Biochemist: The target is a bacterial Phyhd1 protein: MTTGPTDAAPRERFEADGYLVLEDFFPSDEAATLIARADELVAAFKPDEVTRSIFSTNEQTRTSDDYFLASGDRISFFFEPEAFDSNGNLQVPLDRAINKFGHAQHDLEPVFDDFSRHQRLADLAGRLGVGGHALVQSMLIFKQPGIGGEVSSHTDHTFLWTEPRSVVGFWFALEDATLDNGCLWALPGGHRRKPARRFRRAPGGGTTMEVLGDEPPAGGAEAGFVPLEVRSGTLIVLDGLLPHYSLANRSQRRRAAYTLHAIDPTAHYPSDNWLQRNDLPLRGFRDRR

The starting design is an 87-residue minibinder: MRRRRGDQSREEYEEEVAEIRREAREEAERRGEDEDDEIVEVSFAPGVTFRLTRKEYEVFERRLVEEFGPVRAFAIALQLLLNMMFV

The two are predicted to dock like this:
Amino acid sequence: MTTGPTDAAPRERFEADGYLVLEDFFPSDEAATLIARADELVAAFKPDEVTRSIFSTNEQTRTSDDYFLASGDRISFFFEPEAFDSNGNLQVPLDRAINKFGHAQHDLEPVFDDFSRHQRLADLAGRLGVGGHALVQSMLIFKQPGIGGEVSSHTDHTFLWTEPRSVVGFWFALEDATLDNGCLWALPGGHRRKPARRFRRAPGGGTTMEVLGDEPPAGGAEAGFVPLEVRSGTLIVLDGLLPHYSLANRSQRRRAAYTLHAIDPTAHYPSDNWLQRNDLPLRGFRDRR
Amino acid sequence: MRRRRGDQSREEYEEEVAEIRREAREEAERRGEDEDDEIVEVSFAPGVTFRLTRKEYEVFERRLVEEFGPVRAFAIALQLLLNMMFV
């Protein structure tokens, strides 16, 4: 893997900027395969069965975040909120209503497992010094045409905390990502800031966000954020402390992306992290079935 | 009133949060319970977040169900929770 026009080695660029953009990282037929499989999984999703189990209790002591908190060892689906009318009925077809699904398809779904453990990614991870990491989380993110919601600025370490910090994100553009359909924005060099927050499970249930220090800027070009417009087949690698966000998709073009997060399996992974995998073993980049 | 959650001013969200907090306190008083000190950070809109106790979050979600029905409330509550996470 060679660098672009700068001649800097990929690891050197990643360490300097906190992210790395690798165009033409994977072929279009693999992107199409993931999209087709994602569309099939969405088509099989039965939302009414899920909402009845969450909202049927008289005490309302169960919340939607229990569904989220249980998603670490399964494949769970999450709606675009704008997919519904004022009466709570879908106003778009189901295949345009899903925001994302996760968080274990890299282990539970053969097509995603194969893609996530392809030799090209394992080799890159080795070159970046994280070849010994293991895949803790996966997510297929649609940013649906017209209704795709924004994601506020954050760092991945906040949500996938290890001691010492280790998380690295891999964001695969399955479709073109541009300013018009909600591409990523990132703050170059922002990964050198100390962690500002930690997201965790609360002892009584649900989640909490601990404040640890000063927040980085929330976004915007004047604050130093740059848009990462990329074509399908591009991989964006994200340091765990890199601030990044994406805006809403108000265009007519979907922005599907596949994400993987990897952590050092020898680092301390607190038992109150939100993502827990129960009996699902943590497998590395080369640990094929 | 929460019909268009992108259109509200910060002051309107602050009023909503005050109502949620008041309701949660009244429920705790009726049950003879101490206030919960666990905090959930909730994104109400881009750049608009509030820190709620767990009990306040439960009130928030019930208010969403009352206003939008269970399926949309499920979608909104999870979107707001996940808004702070991965792109």
């Amino acid at each position: 893997m060679t660098t672009g026009p700068t001649d800097a080695a990929p690891r050197e660029r990643f360490e300097a900027d906190g992210y790395l953009v690798l165009e033409d990282f994977f072929p279009s037929d693999e992107a199409a395969t993931l999209i087709a499989r994602a569309d099939e999984l969405v088509a099989a999703f039965k939302p009414d069965e899920v909402t009845r189990s969450i909202f049927s209790t008289n005490e309302q002591t169960r919340t939607s975040d229990d569904y989220f908190l249980a998603s670490g060892d399964r494949i769970s689906f999450f709606f675009e909120p704008e997919a519904f009318d004022s009466n709570g009925n879908l106003q778009v077809p189901l295949d345009r209503a899903i925001n994302k699904f996760g968080h274990a398809q890299h282990d539970l779904e053969p097509v995603f497992d194969d893609f996530s453990r392809h030799q090209r990614l394992a080799d890159l991870a080795g070159r970046l010094g994280v070849g010994g990491h293991a895949l803790v989380q996966s997510m297929l993110i649609f940013k649906q045409p017209g209704i795709g919601g924004e994601v506020s600025s954050h760092t991945d370490h906040t949500f996938l905390w290890t001691e010492p910090r280790s998380v690295v994100g891999f964001w695969f553009a399955l479709e073109d990502a541009t300013l018009d359909n909600g591409c990523l924005w990132a703050l170059p060099g922002g990964h050198r800031r100390k962690p500002a927050r930690r997201f965790r499970r609360a002892p009584g249930g649900g989640t909490t966000m601990e404040v640890l220090g000063d927040e980085p800027p929330a976004g915007g070009a004047e604050a130093g954020f740059v848009p990462l417009e990329v074509r399908s087949g591009t991989l964006i690698v994200l340091d765990g402390l890199l601030p990044h966000y994406s805006l809403a998709n108000r265009s007519q073009r979907r922005r599907a992306a596949y994400t993987l997060h990897a952590i050092d399996p020898t680092a301390h992974y607190p038992s109150d992290n939100w993502l827990q995998r129960n009996d699902l073993p943590l497998r590395g980049f080369r640990d094929r079935r | 009133m929460r019909r268009r959650r992108g259109d509200q001013s910060r002051e309107e969200y602050e009023e909503e949060v005050a109502e949620i907090r008041r309701e949660a306190r009244e429920e705790a008083e009726r049950r003879g319970e101490d206030e919960d000190d666990e905090i959930v950070e909730v994104s109400f809109a881009p750049g608009v977040t509030f820190r709620l106790t767990r009990k306040e979050y439960e009130v928030f979600e019930r208010r969403l169900v009352e206003e939008f029905g269970p399926v949309r409330a499920f979608a909104i509550a999870l979107q707001l929770l996940l808004n702070m996470m991965f792109v």

How does it sit?

Structural biologist: Its third helix lies against the target's F68, F78 and F84, and its tail, M85 to V87, reaches in among the target's M139, H154 and H244. Its first strand meets the target's R197, T208 and M209. Every structure and shift in binding here comes from a computer prediction, not a measurement.

Biochemist: What happens with E61M, R62N and N83M together?

Structural biologist: Predicted affinity decreases, so the starting design stays. Binder E61 hydrogen-bonds to target S64, and N83 to target E150 and S152, while binder R62 has no consistent partner. Methionine cannot replace those side-chain bonds, which may matter, but this candidate cannot be placed reliably on the target.

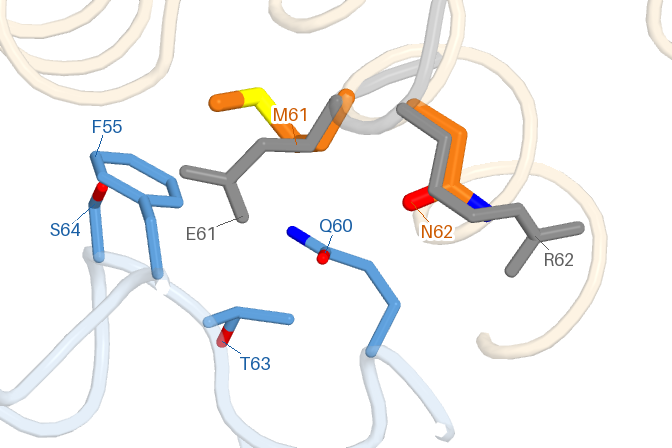
E61M and R62N, overlaid on the earlier pose near target Q60, T63 and S64, with old side chains gray, new ones orange and target residues blue. The close-ups each come from a single predicted structure, whose polar contacts are dashed; only those that persist from model to model count as bonds in the text.

Biochemist: And A75V, in the third helix?

Structural biologist: It is predicted to improve binding and is carried forward. Alanine touches only target F84, whereas valine also reaches F79 and P81, probably filling this hydrophobic patch better. Nearby, binder R72 gains a hydrogen bond to the F84 backbone.

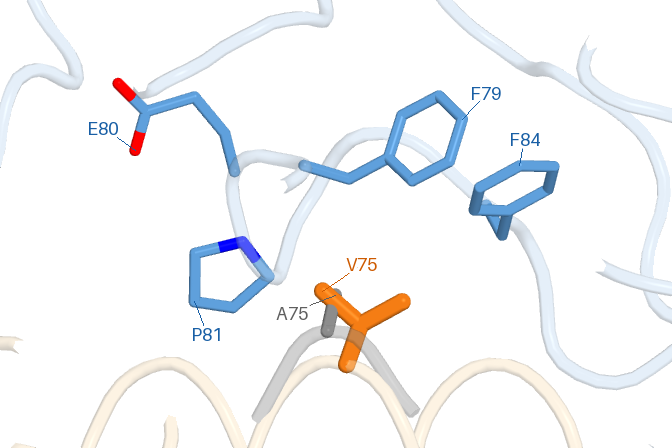
A75V beside target F79, P81 and F84.

Biochemist: What about E61K, in the second helix?

Structural biologist: A predicted gain, and it is kept. In the best design so far, the glutamate simply rests against target T61. Lysine keeps that contact, hydrogen-bonds to the T61 backbone and forms a salt bridge with target D65, so a positive charge seems to suit this spot.

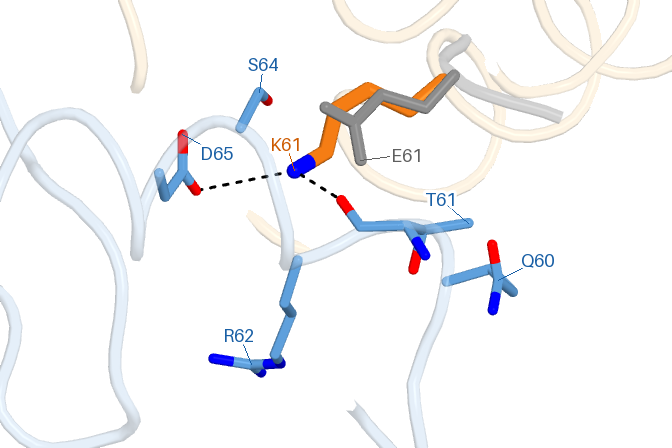
E61K beside target T61 and D65.

Biochemist: How do I39Y, R72K and F74S fare?

Structural biologist: The calculation disfavors them, and they are dropped. Position 39 keeps its backbone bonds, and K72 bonds to the backbone of target F84. However, binder F74 nestles among target V50, I54, T63, S64 and Y67, while serine meets only F55. Losing that ring is the likeliest cause, though this candidate does not isolate it.

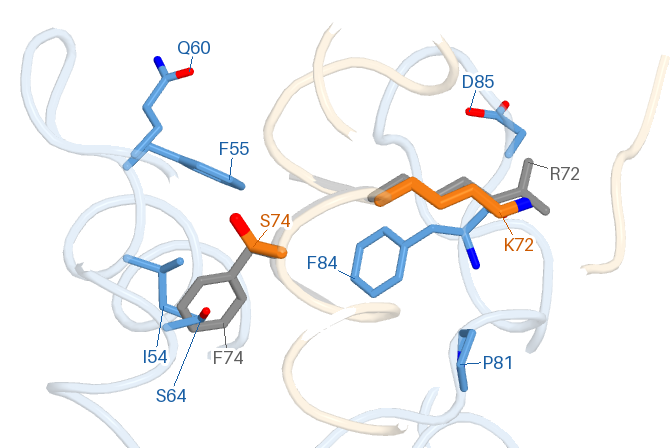
F74S and R72K with target I54, F55, S64 and F84.

Biochemist: What of the loop changes E38D, A45S and V87P?

Structural biologist: Predicted affinity increases, and all three are retained. D38 settles against target T208, and S45 grazes target E150. At the binder's tip, proline trades the target's Y245 and S246 for H154 while keeping V151, L184 and H244. Its rigid ring may steady the tail, but the credit belongs to the set.

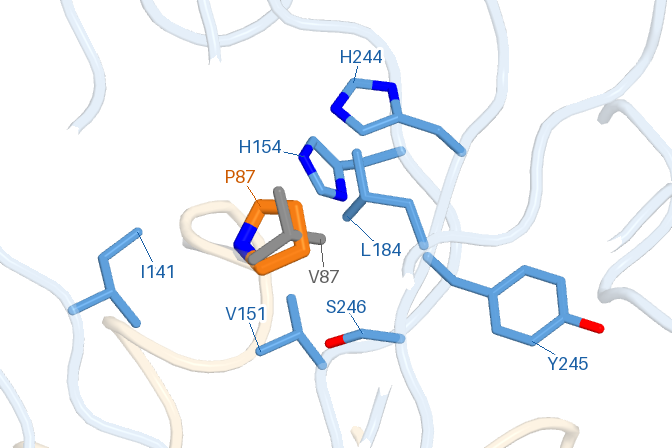
V87P among target V151, H154, L184 and H244.

Biochemist: And V75A with F86M and P87I?

Structural biologist: A large predicted loss, so none is kept. They remove the valine on the target's F79 patch, the aromatic ring against target M139 and W274, and the proline beside target H154. Poorer packing is plausible, but there is no trustworthy pose to show the new contacts.

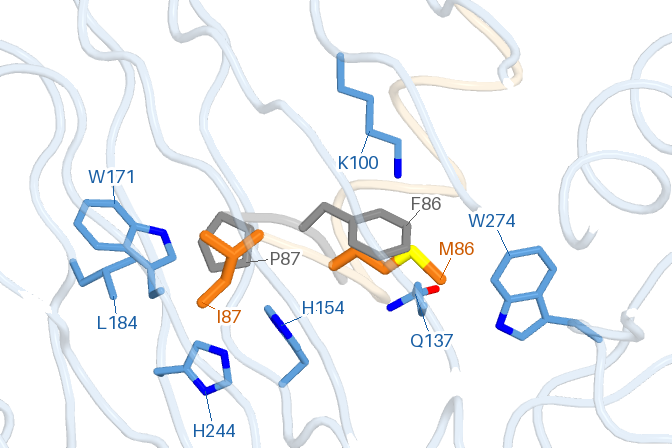
F86M and P87I with target K100, H154, H244 and W274.

Biochemist: What does M84A do, at the end of the third helix?

Structural biologist: Predicted affinity decreases sharply, and methionine stays. The backbone bond to target H154 survives, but alanine cannot reach target F159 and F199. Binder Q79 and N83 also lose hydrogen bonds, suggesting that the long hydrophobic side chain seats this whole stretch.

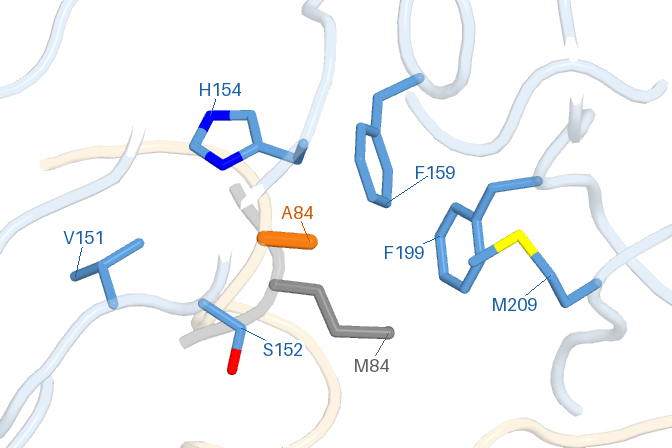
M84A near target H154, F159 and F199.

Biochemist: Suppose F86M and P87I come with I39V?

Structural biologist: That is predicted to impair binding greatly and is discarded. V39 loses the backbone bond to target M209. M86 gives up target H103, Q137 and W274, and I87 exchanges target V151 and H154 for W171. Both candidates with this tail fare badly, which casts suspicion on it, although each carries another change.

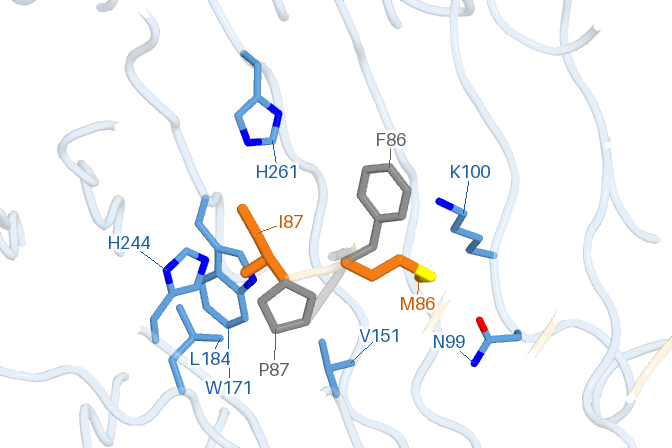
F86M and P87I with target K100, V151, W171 and L184.

Biochemist: What about D38K, in the loop before the first strand?

Structural biologist: A predicted loss, so aspartate remains. It lies against target T208, whereas lysine only brushes P203. The shorter side chain may fit better here, since the original glutamate also makes only glancing contact.

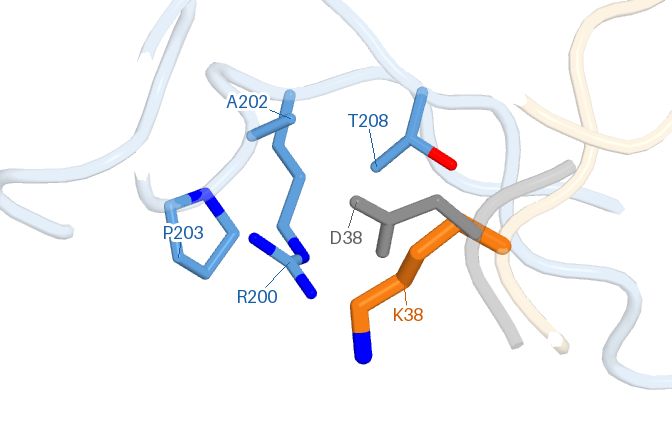
D38K near target P203 and T208.

Biochemist: And P46E with L81I?

Structural biologist: The calculation favors the pair, giving a new best design so far. In the loop, E46 replaces proline's packing against target E150 with a backbone hydrogen bond. In the third helix, I81 keeps target F68 but loses F199. The new bond may help, though the two effects cannot be separated.

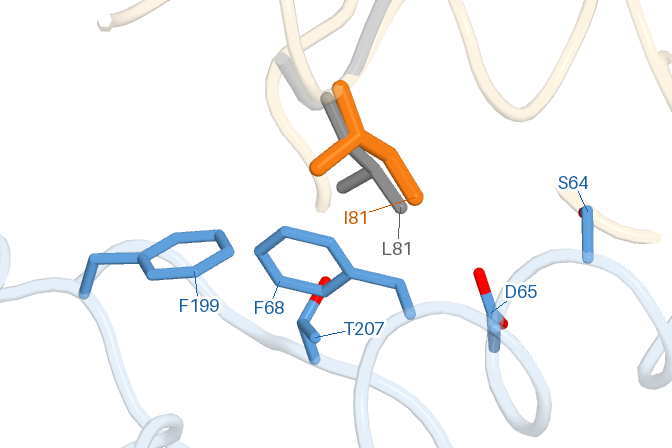
L81I near target F68 and F199.

Biochemist: What does R5Y do, in the first helix?

Structural biologist: Predicted affinity is essentially unchanged, and it is not adopted. Arginine has no lasting contact, and tyrosine only skims target E82.

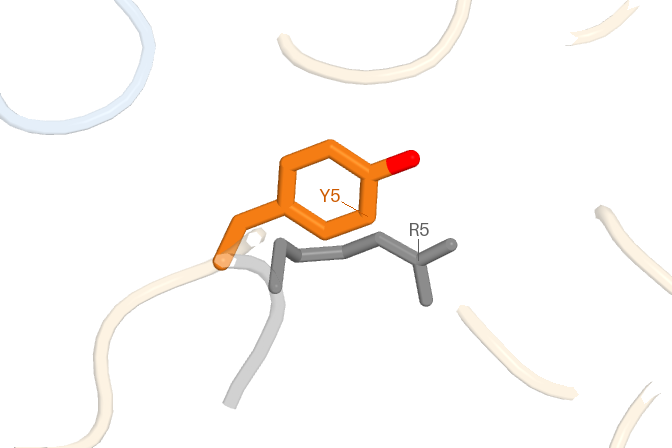
R5Y, with no target residue close enough to draw.

Biochemist: And V17I, in the same helix?

Structural biologist: It is about neutral in the calculation, so valine stays. Neither side chain engages the target.

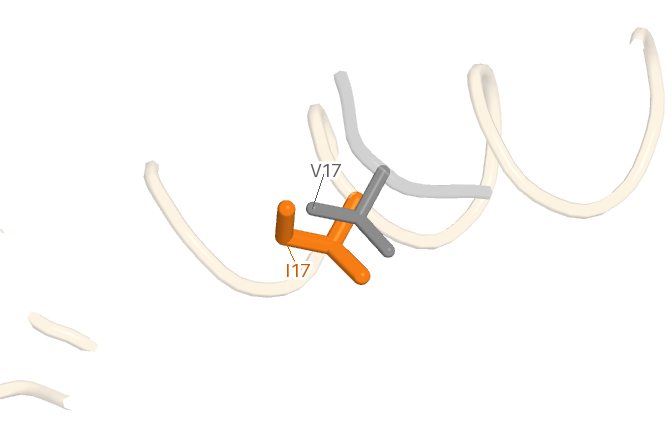
V17I, with no target residue within drawing range.

Biochemist: How about K61W with P70Y?

Structural biologist: They are predicted to impair binding and are set aside. Y70 meets target Q60, where proline only grazes I54. Tryptophan still leans on target T61, but lacks lysine's hydrogen bond and its salt bridge to D65. Added bulk apparently does not repay those polar contacts, though either change could be responsible.

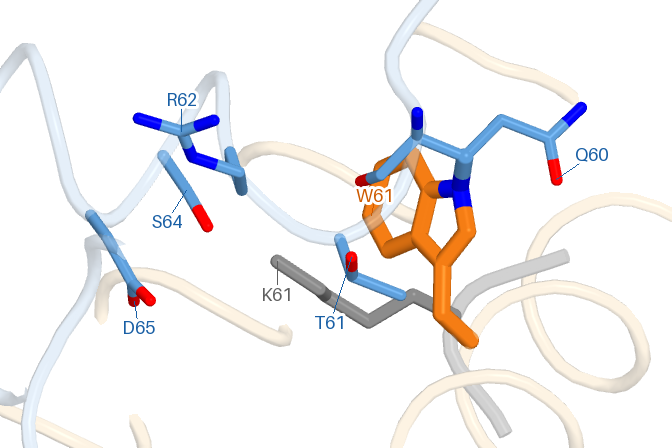
K61W beside target T61 and D65.

Biochemist: What happens with E16A, D34K and F44D?

Structural biologist: Predicted affinity increases, and they are carried forward. Their own contacts do not explain it: positions 16 and 34 have no steady partner, and 44 stays at the fringe of target E150. Elsewhere, binder S43 gains a hydrogen bond to target S152, R72 gains one to target P81, and S45 takes over from E46 in bonding to E150. The effect may be indirect.

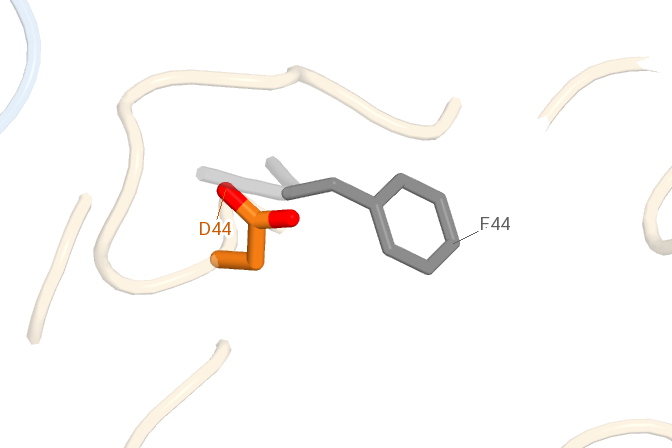
F44D, with no target residue near enough to draw.

Biochemist: And E41R, on the first strand?

Structural biologist: The calculation disfavors it, so glutamate stays. E41 forms a salt bridge with target R197 while lying near target E215. Arginine reverses this, pairing with E215 but pressing against the like charge of R197. The R197 pairing seems to matter more.

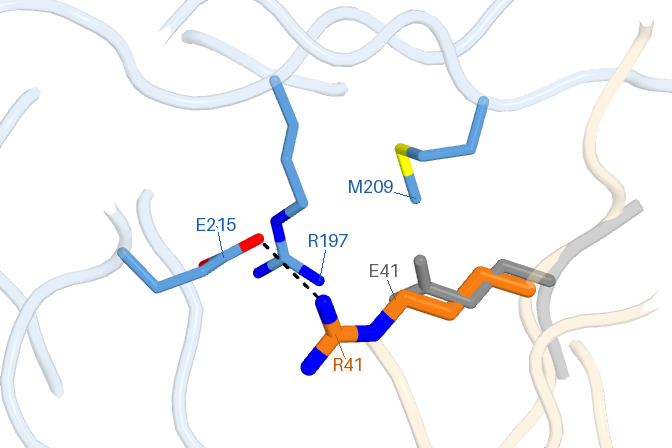
E41R with target R197, M209 and E215.

Biochemist: Which design is best overall?

Structural biologist: The one carrying E16A, D34K, E38D, F44D, A45S, P46E, E61K, A75V, L81I and V87P. Its predicted binding is far better than the starting design's, and its interface is modelled with confidence.

Its sequence is: MRRRRGDQSREEYEEAVAEIRREAREEAERRGEKEDDDIVEVSDSEGVTFRLTRKEYEVFKRRLVEEFGPVRAFVIALQLILNMMFP

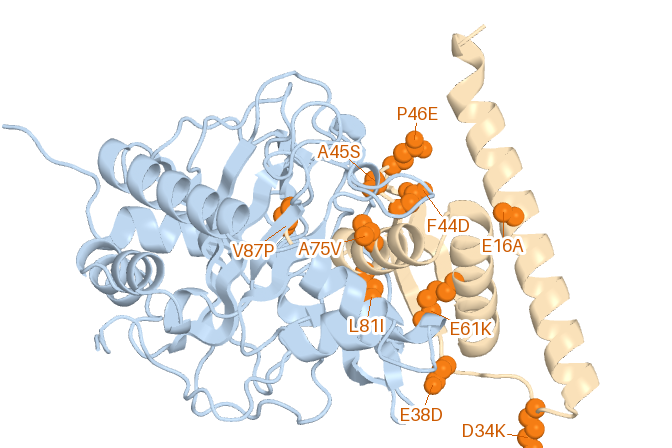
The whole final complex, with the target pale blue, the binder pale orange and side chains that differ from the start as orange spheres.

Biochemist: So what does this target want from a binder?

Structural biologist: The predictions favor a hydrophobic face along the third helix and tail. Single changes support valine at 75, against target F79, P81 and F84, and a long methionine at 84, against target F159 and F199. Aromatic rings at 74 and 86 and proline at 87 also appear favored, though only from combined changes. Binder L78, I81, L82 and M85 complete that face around target F68.

Around this core, the calculation prefers lysine at 61 facing target D65, glutamate at 41 facing target R197, and aspartate over lysine at 38. Backbone hydrogen bonds from binder 39, 45 and 83 fasten onto target M209, E150 and S152, respectively.

The predictions argue against shrinking 84 and probably 74, putting methionine and isoleucine together at 86 and 87, or placing a positive charge at 38 or 41. The single changes in the first helix, which hardly meets the target, offer no clear predicted benefit.